# Design review: a minibinder against an RlpA-like barrel protein

The starting design was a helical minibinder of 83 residues that laid its first helix across strands and a loop of the target, the RlpA-like protein double-psi beta-barrel domain-containing protein from Botryobasidium botryosum FD-172 SS1. All structures and binding outcomes here were computed, not measured.

Target sequence: MFSYLLTLVSLSFTSLVAAQIVKTGTLTSYGPQLTNITCGGSCVNNYGWIAVSQANIDDYPCGTIVRVWDPANTVSVVVPICDTCTTCANDDFEANPDVVARIGYVGASTVPGAHWDI

Starting design: QINFSKSDKEIYDLIDMIIDIFLKKNSKDARKELINIIKSFQKLVKASDEEERKKKLKEFEKLFKEYGLSPDKLEQILKILSQ

Computed backbone of the complex, before any changes:
């Protein structure tokens, strides 16, 4: 019998004000592949974009603007979601090498614990 | 006057500024308003001629004011866009 209400009182004032949706995953740097981007050429730009899992693109569709952060949350860049990553698990994502470099990981092939939020 | 030759970096840096303004707003509708204002801003930046640009500028200004954001922040964004 788990009928105790103590936890409900302490949580009643949790405001959702400025609640961002934060995703954490391994960011993989991927080369310019890209003639068949899921969201099409009108989505892409010379500044960069990300590719996300199918589940995430279903929830946050083509053109959704996100901030991409380094693991320590000290540097960010703003880019759109423009593609799907079929090899990405959960909240793992891919980005252009220039995006990876802008968050401070010049030449890295992966960045564990990177973030992207909305 | 809006500078037609803004780079993608400069445009996304301005979007970053708009995001920061809305996050400071602390409104429960802020995420939906942010999506709408960013769409309007992107249409302004992509306008192909001066007549379309004036129209999209009026639409952006209307949304910015409608969402209760200060005129000096709007002026700041437009000043950067015109450089």
């Amino acid at each position: 019998m788990f009928s105790y209400l103590l936890t409900l009182v302490s949580l009643s004032f949790t405001s959702l004000v400025a609640a961002q949706i934060v995703k954490t995953g391994t960011l993989t740097s991927y080369g310019p592949q890209l003639t068949n981007i899921t969201c099409g050429g009108s989505c892409v730009n010379n500044y960069g974009w990300i590719a996300v899992s199918q589940a995430n693109i279903d929830d946050y569709p083509c053109g959704t603007i996100v901030r991409v952060w380094d693991p320590a949350n000290t540097v960010s860049v703003v880019v759109p979601i423009c593609d799907t990553c079929t090899t990405c698990a959960n909240d793992d994502f891919e980005a252009n090498p220039d995006v990876v470099a802008r968050i401070g990981y010049v030449g890295a092939s992966t960045v564990p614990g990177a973030h992207w939020d909305i | 006057q809006i500078n037609f030759s803004k780079s993608d970096k400069e445009i996304y840096d301005l979007i970053d500024m708009i995001i920061d303004i809305f996050l400071k707003k602390n409104s429960k509708d802020a995420r939906k308003e942010l999506i709408n204002i960013i769409k309007s801003f992107q249409k302004l930046v992509k306008a192909s001629d001066e007549e379309e640009r004036k129209k999209k500028l009026k639409e952006f200004e209307k949304l910015f004011k409608e969402y209760g954001l200060s005129p000096d922040k709007l002026e700041q964004i437009l000043k950067i866009l015109s450089q």

Binder D8, K9 and Y12 met the target loop N45–Y47, while Y12, I15 and I19 gathered around target V78. Binder D16 and D20 formed salt bridges with target R67, and R31, on helix 2, rested against target I118. All mutations were made in the binder.

## Trial 1

Once L23->V and I38->H were introduced, the predicted interaction weakened greatly relative to the start. L23 in helix 1 had only grazed target Q20 and R67, and I38 in helix 2 had brushed target I65, yet the variant found no reliable placement. Such marginal contacts did not explain the loss.

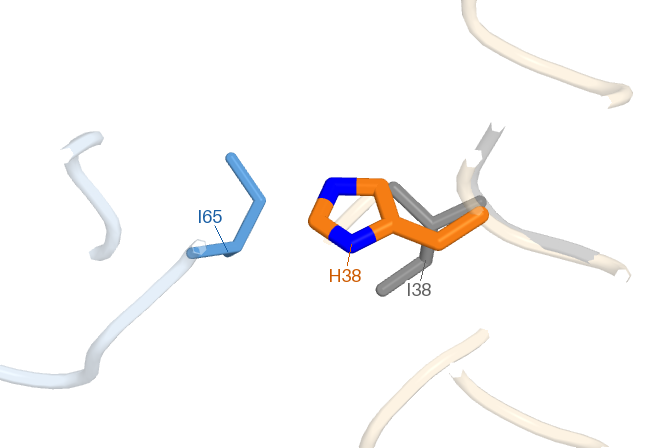
I38->H near target I65, overlaid on the earlier pose, with the old side chain gray, the new one orange and the target blue. Dashes in these pictures mark polar contacts in a single prediction; the text goes by what most predictions agree on, which may be fewer bonds.

## Trial 2

The predicted effect of D8->Q, I19->L and I38->K on binding, judged against the start, was a large reduction, and no clear pose emerged. D8 had hydrogen-bonded to the backbone of target N46, which a longer glutamine may have overshot. Leucine reshaped the side chain lying against target R67 and V78, and lysine put a charge near hydrophobic target I65, so either could also have contributed.

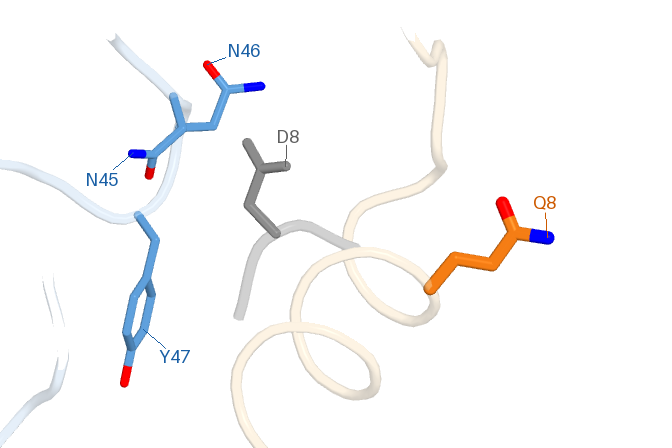
D8->Q beside target N45, N46 and Y47, overlaid on the earlier pose.

## Trial 3

Where D8->L and D16->Q were made, predicted affinity slipped far below that of the start. The binder's position became uncertain, plausibly because helix 1 lost two polar anchors. Leucine's side chain could not hydrogen-bond to target N46, and neutral glutamine could not form a salt bridge with target R67.

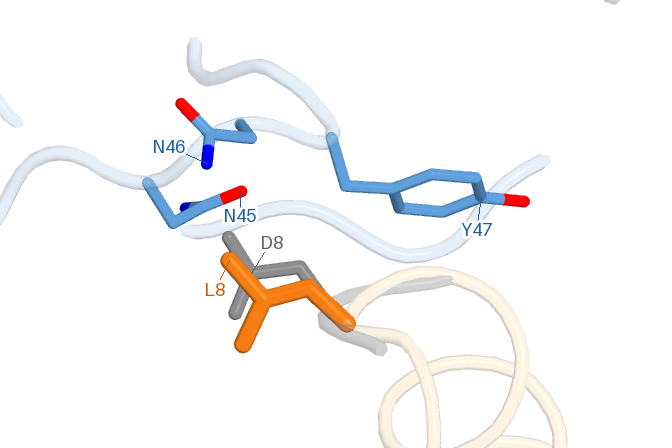
D8->L beside target N45, N46 and Y47, overlaid on the earlier pose.

## Trial 4

The D8->E, Y12->V and D16->E form was predicted to grip the target far less tightly than the start, and it did not dock convincingly. Y12 had spanned target N45, Y47 and V78–P80, a surface probably too broad for valine. The glutamates kept their charges, but their extra length may have misaligned the bonds to target N46 and R67.

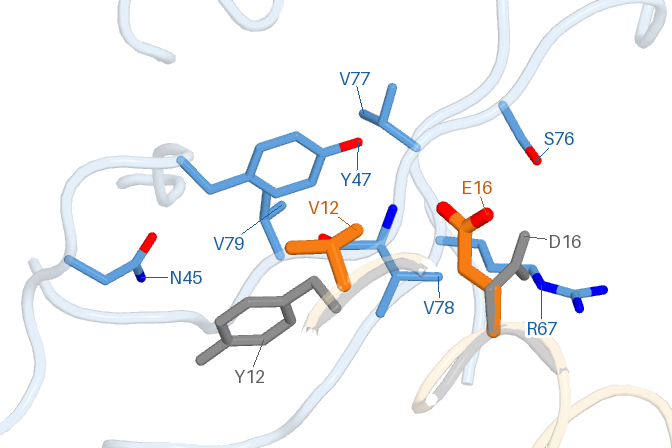
Y12->V and D16->E among target N45, Y47, R67 and V78, overlaid on the earlier pose.

## Trial 5

The binder with Y12->L, D20->N and N26->L underperformed the start by a wide margin in predicted binding, with no dependable pose. Leucine lacked tyrosine's broad ring, and asparagine removed a charge paired with target R67. These seemed likelier causes than the change at N26, a loop residue with no steady target contact.

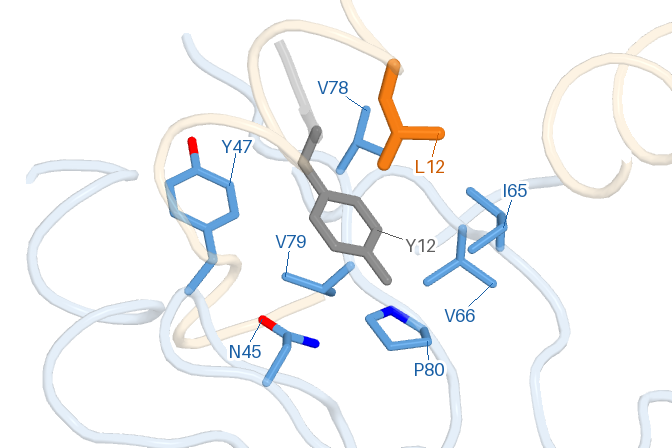
Y12->L among target N45, Y47 and V78–P80, overlaid on the earlier pose.

## Trial 6

With the start as the baseline, Y12->E, L23->T and R31->Q sharply lowered predicted affinity and left the docking unresolved. A carboxylate probably suited the largely nonpolar target patch under Y12 poorly. Shortening R31, which had leaned on target I118, and altering the peripheral L23 may have added to the cost.

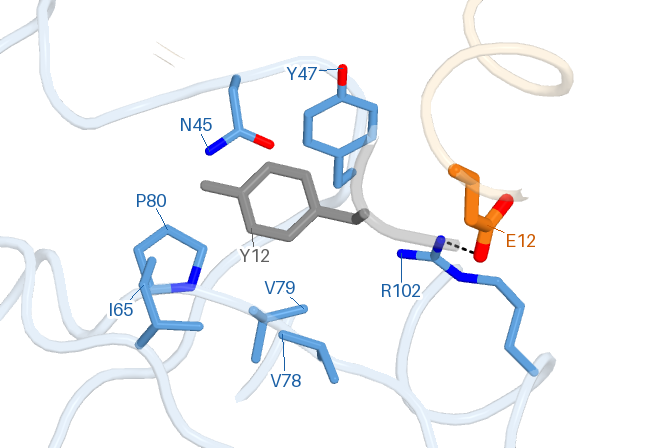
Y12->E with target N45, Y47, I65 and V78–P80.

## Trial 7

Once I19->F and I38->T were introduced, the predicted interaction strengthened greatly over the start. I19 had touched target R67 and V78; phenylalanine kept both and also reached target I65, V66 and I118. T38 settled against target I65, which isoleucine had only skimmed. Binder I15 gained contact with target I65, L34 met target I118, and R31 formed a salt bridge with target D117.

The larger ring plausibly filled a hydrophobic gap while the smaller threonine let helix 2 approach, though neither mutation was tested alone. Both were carried forward in the new best design so far.

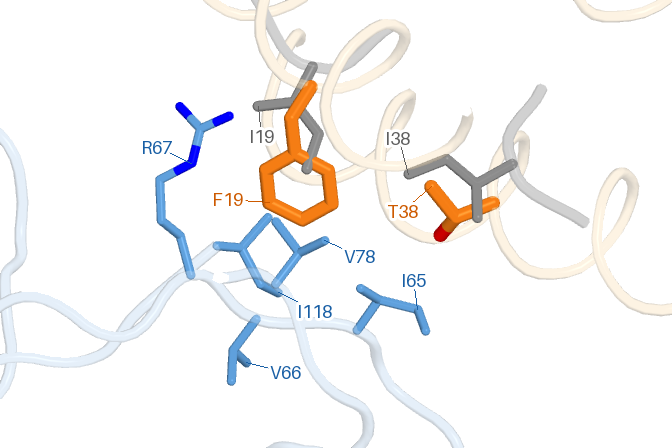
I19->F and I38->T with target I65, V66, R67, V78 and I118.

## Trial 8

The predicted effect of K6->L, I15->L and Q42->M on binding, judged against the best design so far, was an improvement. Loop position 6 had no steady target contact before or after. L15 kept target I65 but lost target V78, and M42 in helix 2 touched I65 more lightly than glutamine had. Binder Y12 traded target I65 for V79. Better hydrophobic packing was possible, but the contacts gave no clear reason. All three mutations were kept.

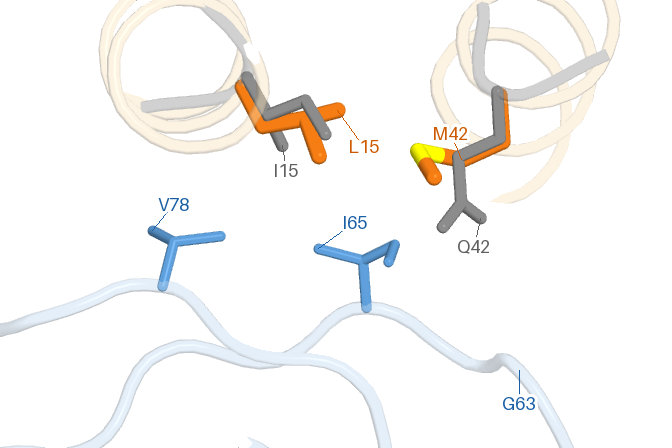
I15->L and Q42->M with target G63, I65 and V78.

## Trial 9

Where D8->N, R31->D and K46->T were made, predicted affinity fell far below that of the best design so far. N8 touched target Y47 instead of N45 and N46, losing the backbone hydrogen bond, and binder Y12 also left target N45. R31 had by then been bonding with target Y60 and D117 and lying against target I118. Aspartate met only target I21, perhaps repelled by the like charge of D117. On helix 2, the short T46 lost lysine's hydrogen bond to the backbone of target S42.

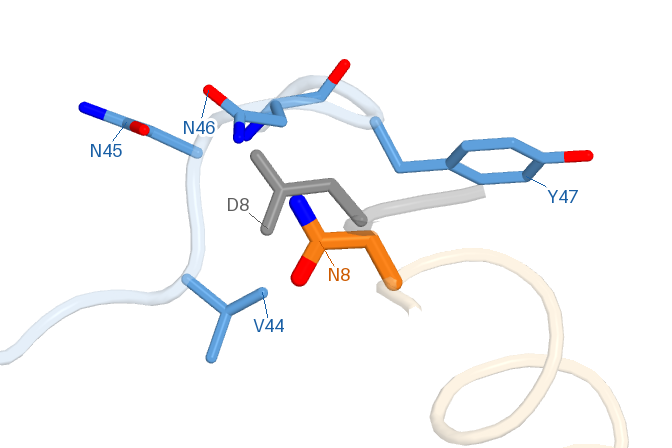
D8->N with target V44, N45, N46 and Y47.

## Trial 10

The D8->L, D16->G and R31->M form was expected to grip far less tightly than the best design so far. It had no credible pose, probably because side-chain bonds to target N46, R67, Y60 and D117 were removed together. Methionine offered some of arginine's length but none of its charge.

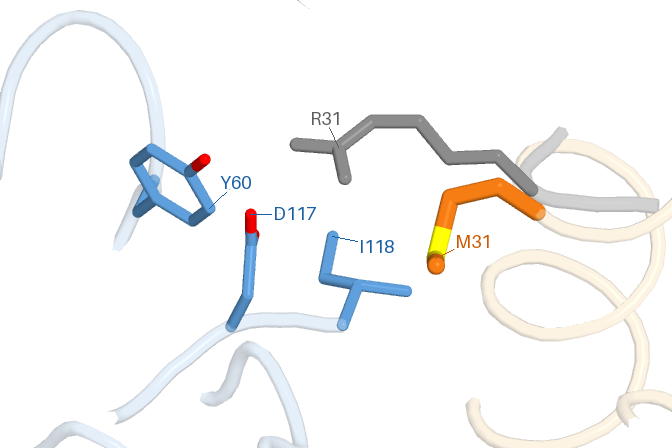
R31->M beside target Y60, D117 and I118, overlaid on the earlier pose.

## Trial 11

The binder with K9->E, D13->G and K56->R was predicted to outbind the best design so far. E9 lay against target Y47 as lysine had, G13 in helix 1 gave up a faint contact with that ring, and position 56 in helix 3 remained off the interface. Binder Y12 lost target V78. These contacts did not account for the gain, which may have reflected redistributed charge. All three mutations were carried forward.

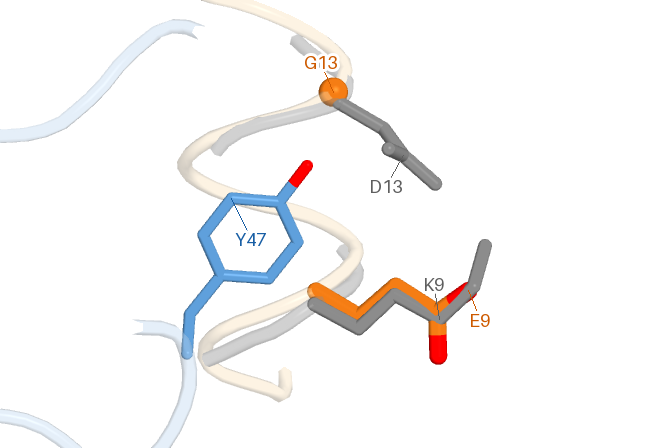
K9->E and D13->G with target Y47.

## Trial 12

With the best design so far as the baseline, Y12->S, L15->I and L34->P lowered predicted affinity steeply, and the binder could not be placed reliably. Serine was probably too small to cover target N45, Y47, V79 and P80, and proline may have distorted helix 2 where L34 had met target I118. Position 15, against target I65, reverted to its starting residue.

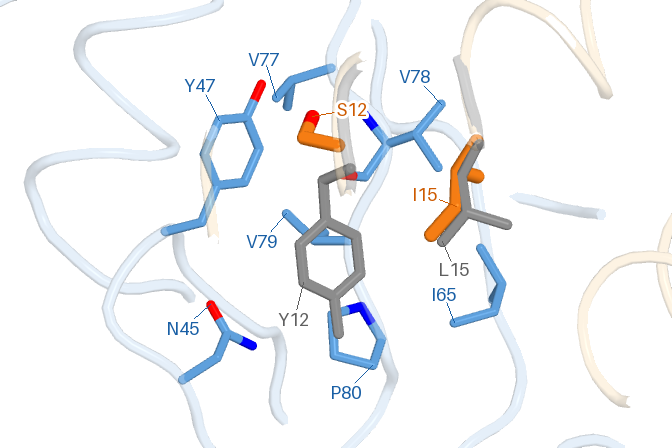
Y12->S and L15->I among target N45, Y47, I65 and V78–P80, overlaid on the earlier pose.

## Trial 13

Once D16->A, F19->I and Q76->N were introduced, the predicted interaction became far weaker than in the best design so far, with no settled pose. Alanine removed a salt bridge to target R67, and isoleucine took away the ring that had reached target I65, V66 and I118. Q76, on helix 4, had no steady target contact and probably mattered less.

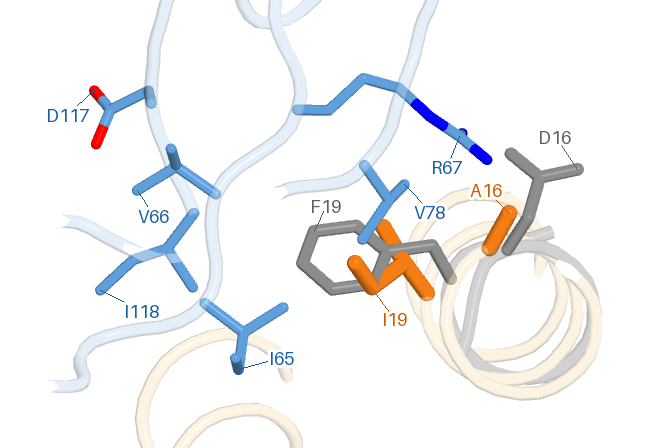
F19->I and D16->A among target I65, R67, V78 and I118, overlaid on the earlier pose.

## Trial 14

The predicted effect of L15->S, D20->Q and R31->L on binding, judged against the best design so far, was a large reduction. The binding mode became uncertain. Serine withdrew hydrophobic bulk from target I65, and the other two mutations removed charges paired with target R67 and D117, which probably loosened both interface helices.

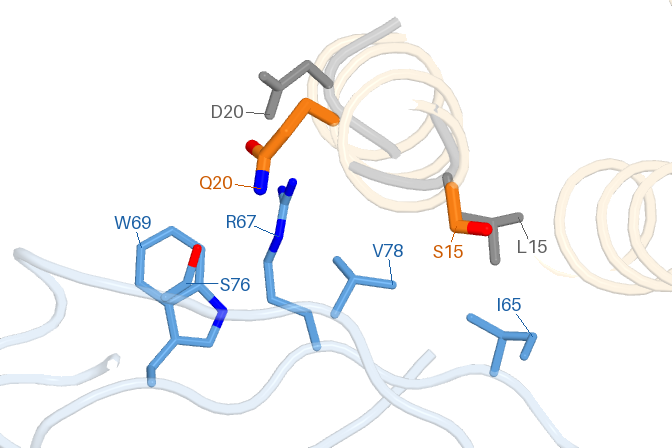
D20->Q and L15->S among target I65, R67 and V78, overlaid on the earlier pose.

## Trial 15

Where E9->K, R31->K and M42->Q were made, predicted affinity dropped far below that of the best design so far. K9 still touched target Y47, and Q42 still touched target I65. K31 kept target Y60 and I118 but lost the salt bridge to target D117, suggesting that arginine's reach and forked head mattered beyond its charge. However, the other two mutations undid parts of earlier gains, so the cause was not isolated.

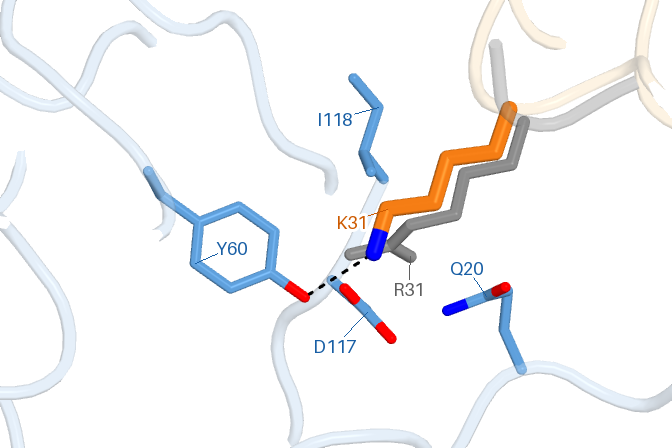
R31->K with target Q20, Y60, D117 and I118.

## Trial 16

The M42->Y and K46->Q form was predicted to grip far less tightly than the best design so far. M42 had by then been resting on target I65, whereas tyrosine met target Y47 and P80. Q46 lost the backbone bond to target S42. Binder D8 also lost its packing against target N46, and R31 its salt bridge to target D117, suggesting that the bulky ring or the missing lysine had shifted the binder.

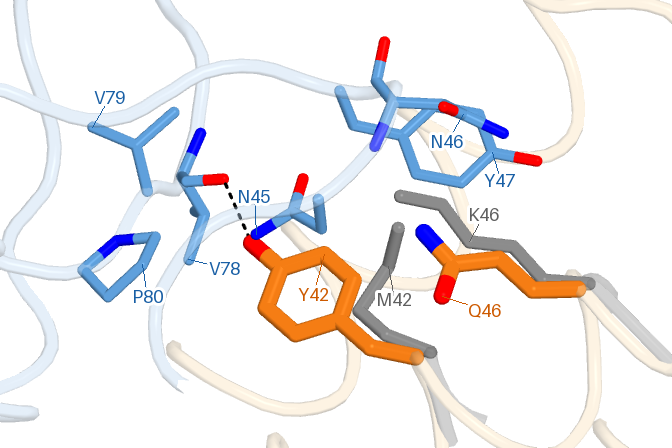
M42->Y and K46->Q near target N45–Y47 and V78–P80, with the old binder overlaid on the new pose.

## The final design and what the target wants

The overall best came from trial 11, with a confidently modelled interface and far better predicted binding than the start. It carried K6->L, K9->E, D13->G, I15->L, I19->F, I38->T, Q42->M and K56->R.

Final design: QINFSLSDEEIYGLLDMIFDIFLKKNSKDARKELINITKSFMKLVKASDEEERKKRLKEFEKLFKEYGLSPDKLEQILKILSQ

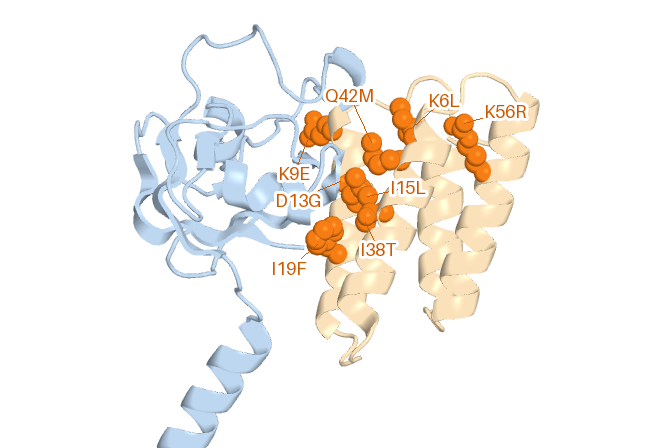
The whole final complex, with the target pale blue, the binder pale orange and side chains that differ from the start as orange spheres.

Because mutations always came in groups, preferences at single positions remain inferences. The predictions favored two aromatic residues on binder helix 1: Y12 across target N45, Y47, V79 and P80, and F19 among target I65–R67, V78 and I118. Around them, they favored uncharged side chains of modest size, with binder L15, T38 and M42 on target I65, and L34 and I35 on target I118.

The favored polar anchors were binder D8 at the backbone of target N46, D16 and D20 at target R67, R31 at target Y60 and D117, and K46 at the backbone of target S42. The predictions argued against losing either ring, replacing these anchors even with similar residues, putting proline in helix 2, or placing a charge at binder position 38 or a bulky ring at 42.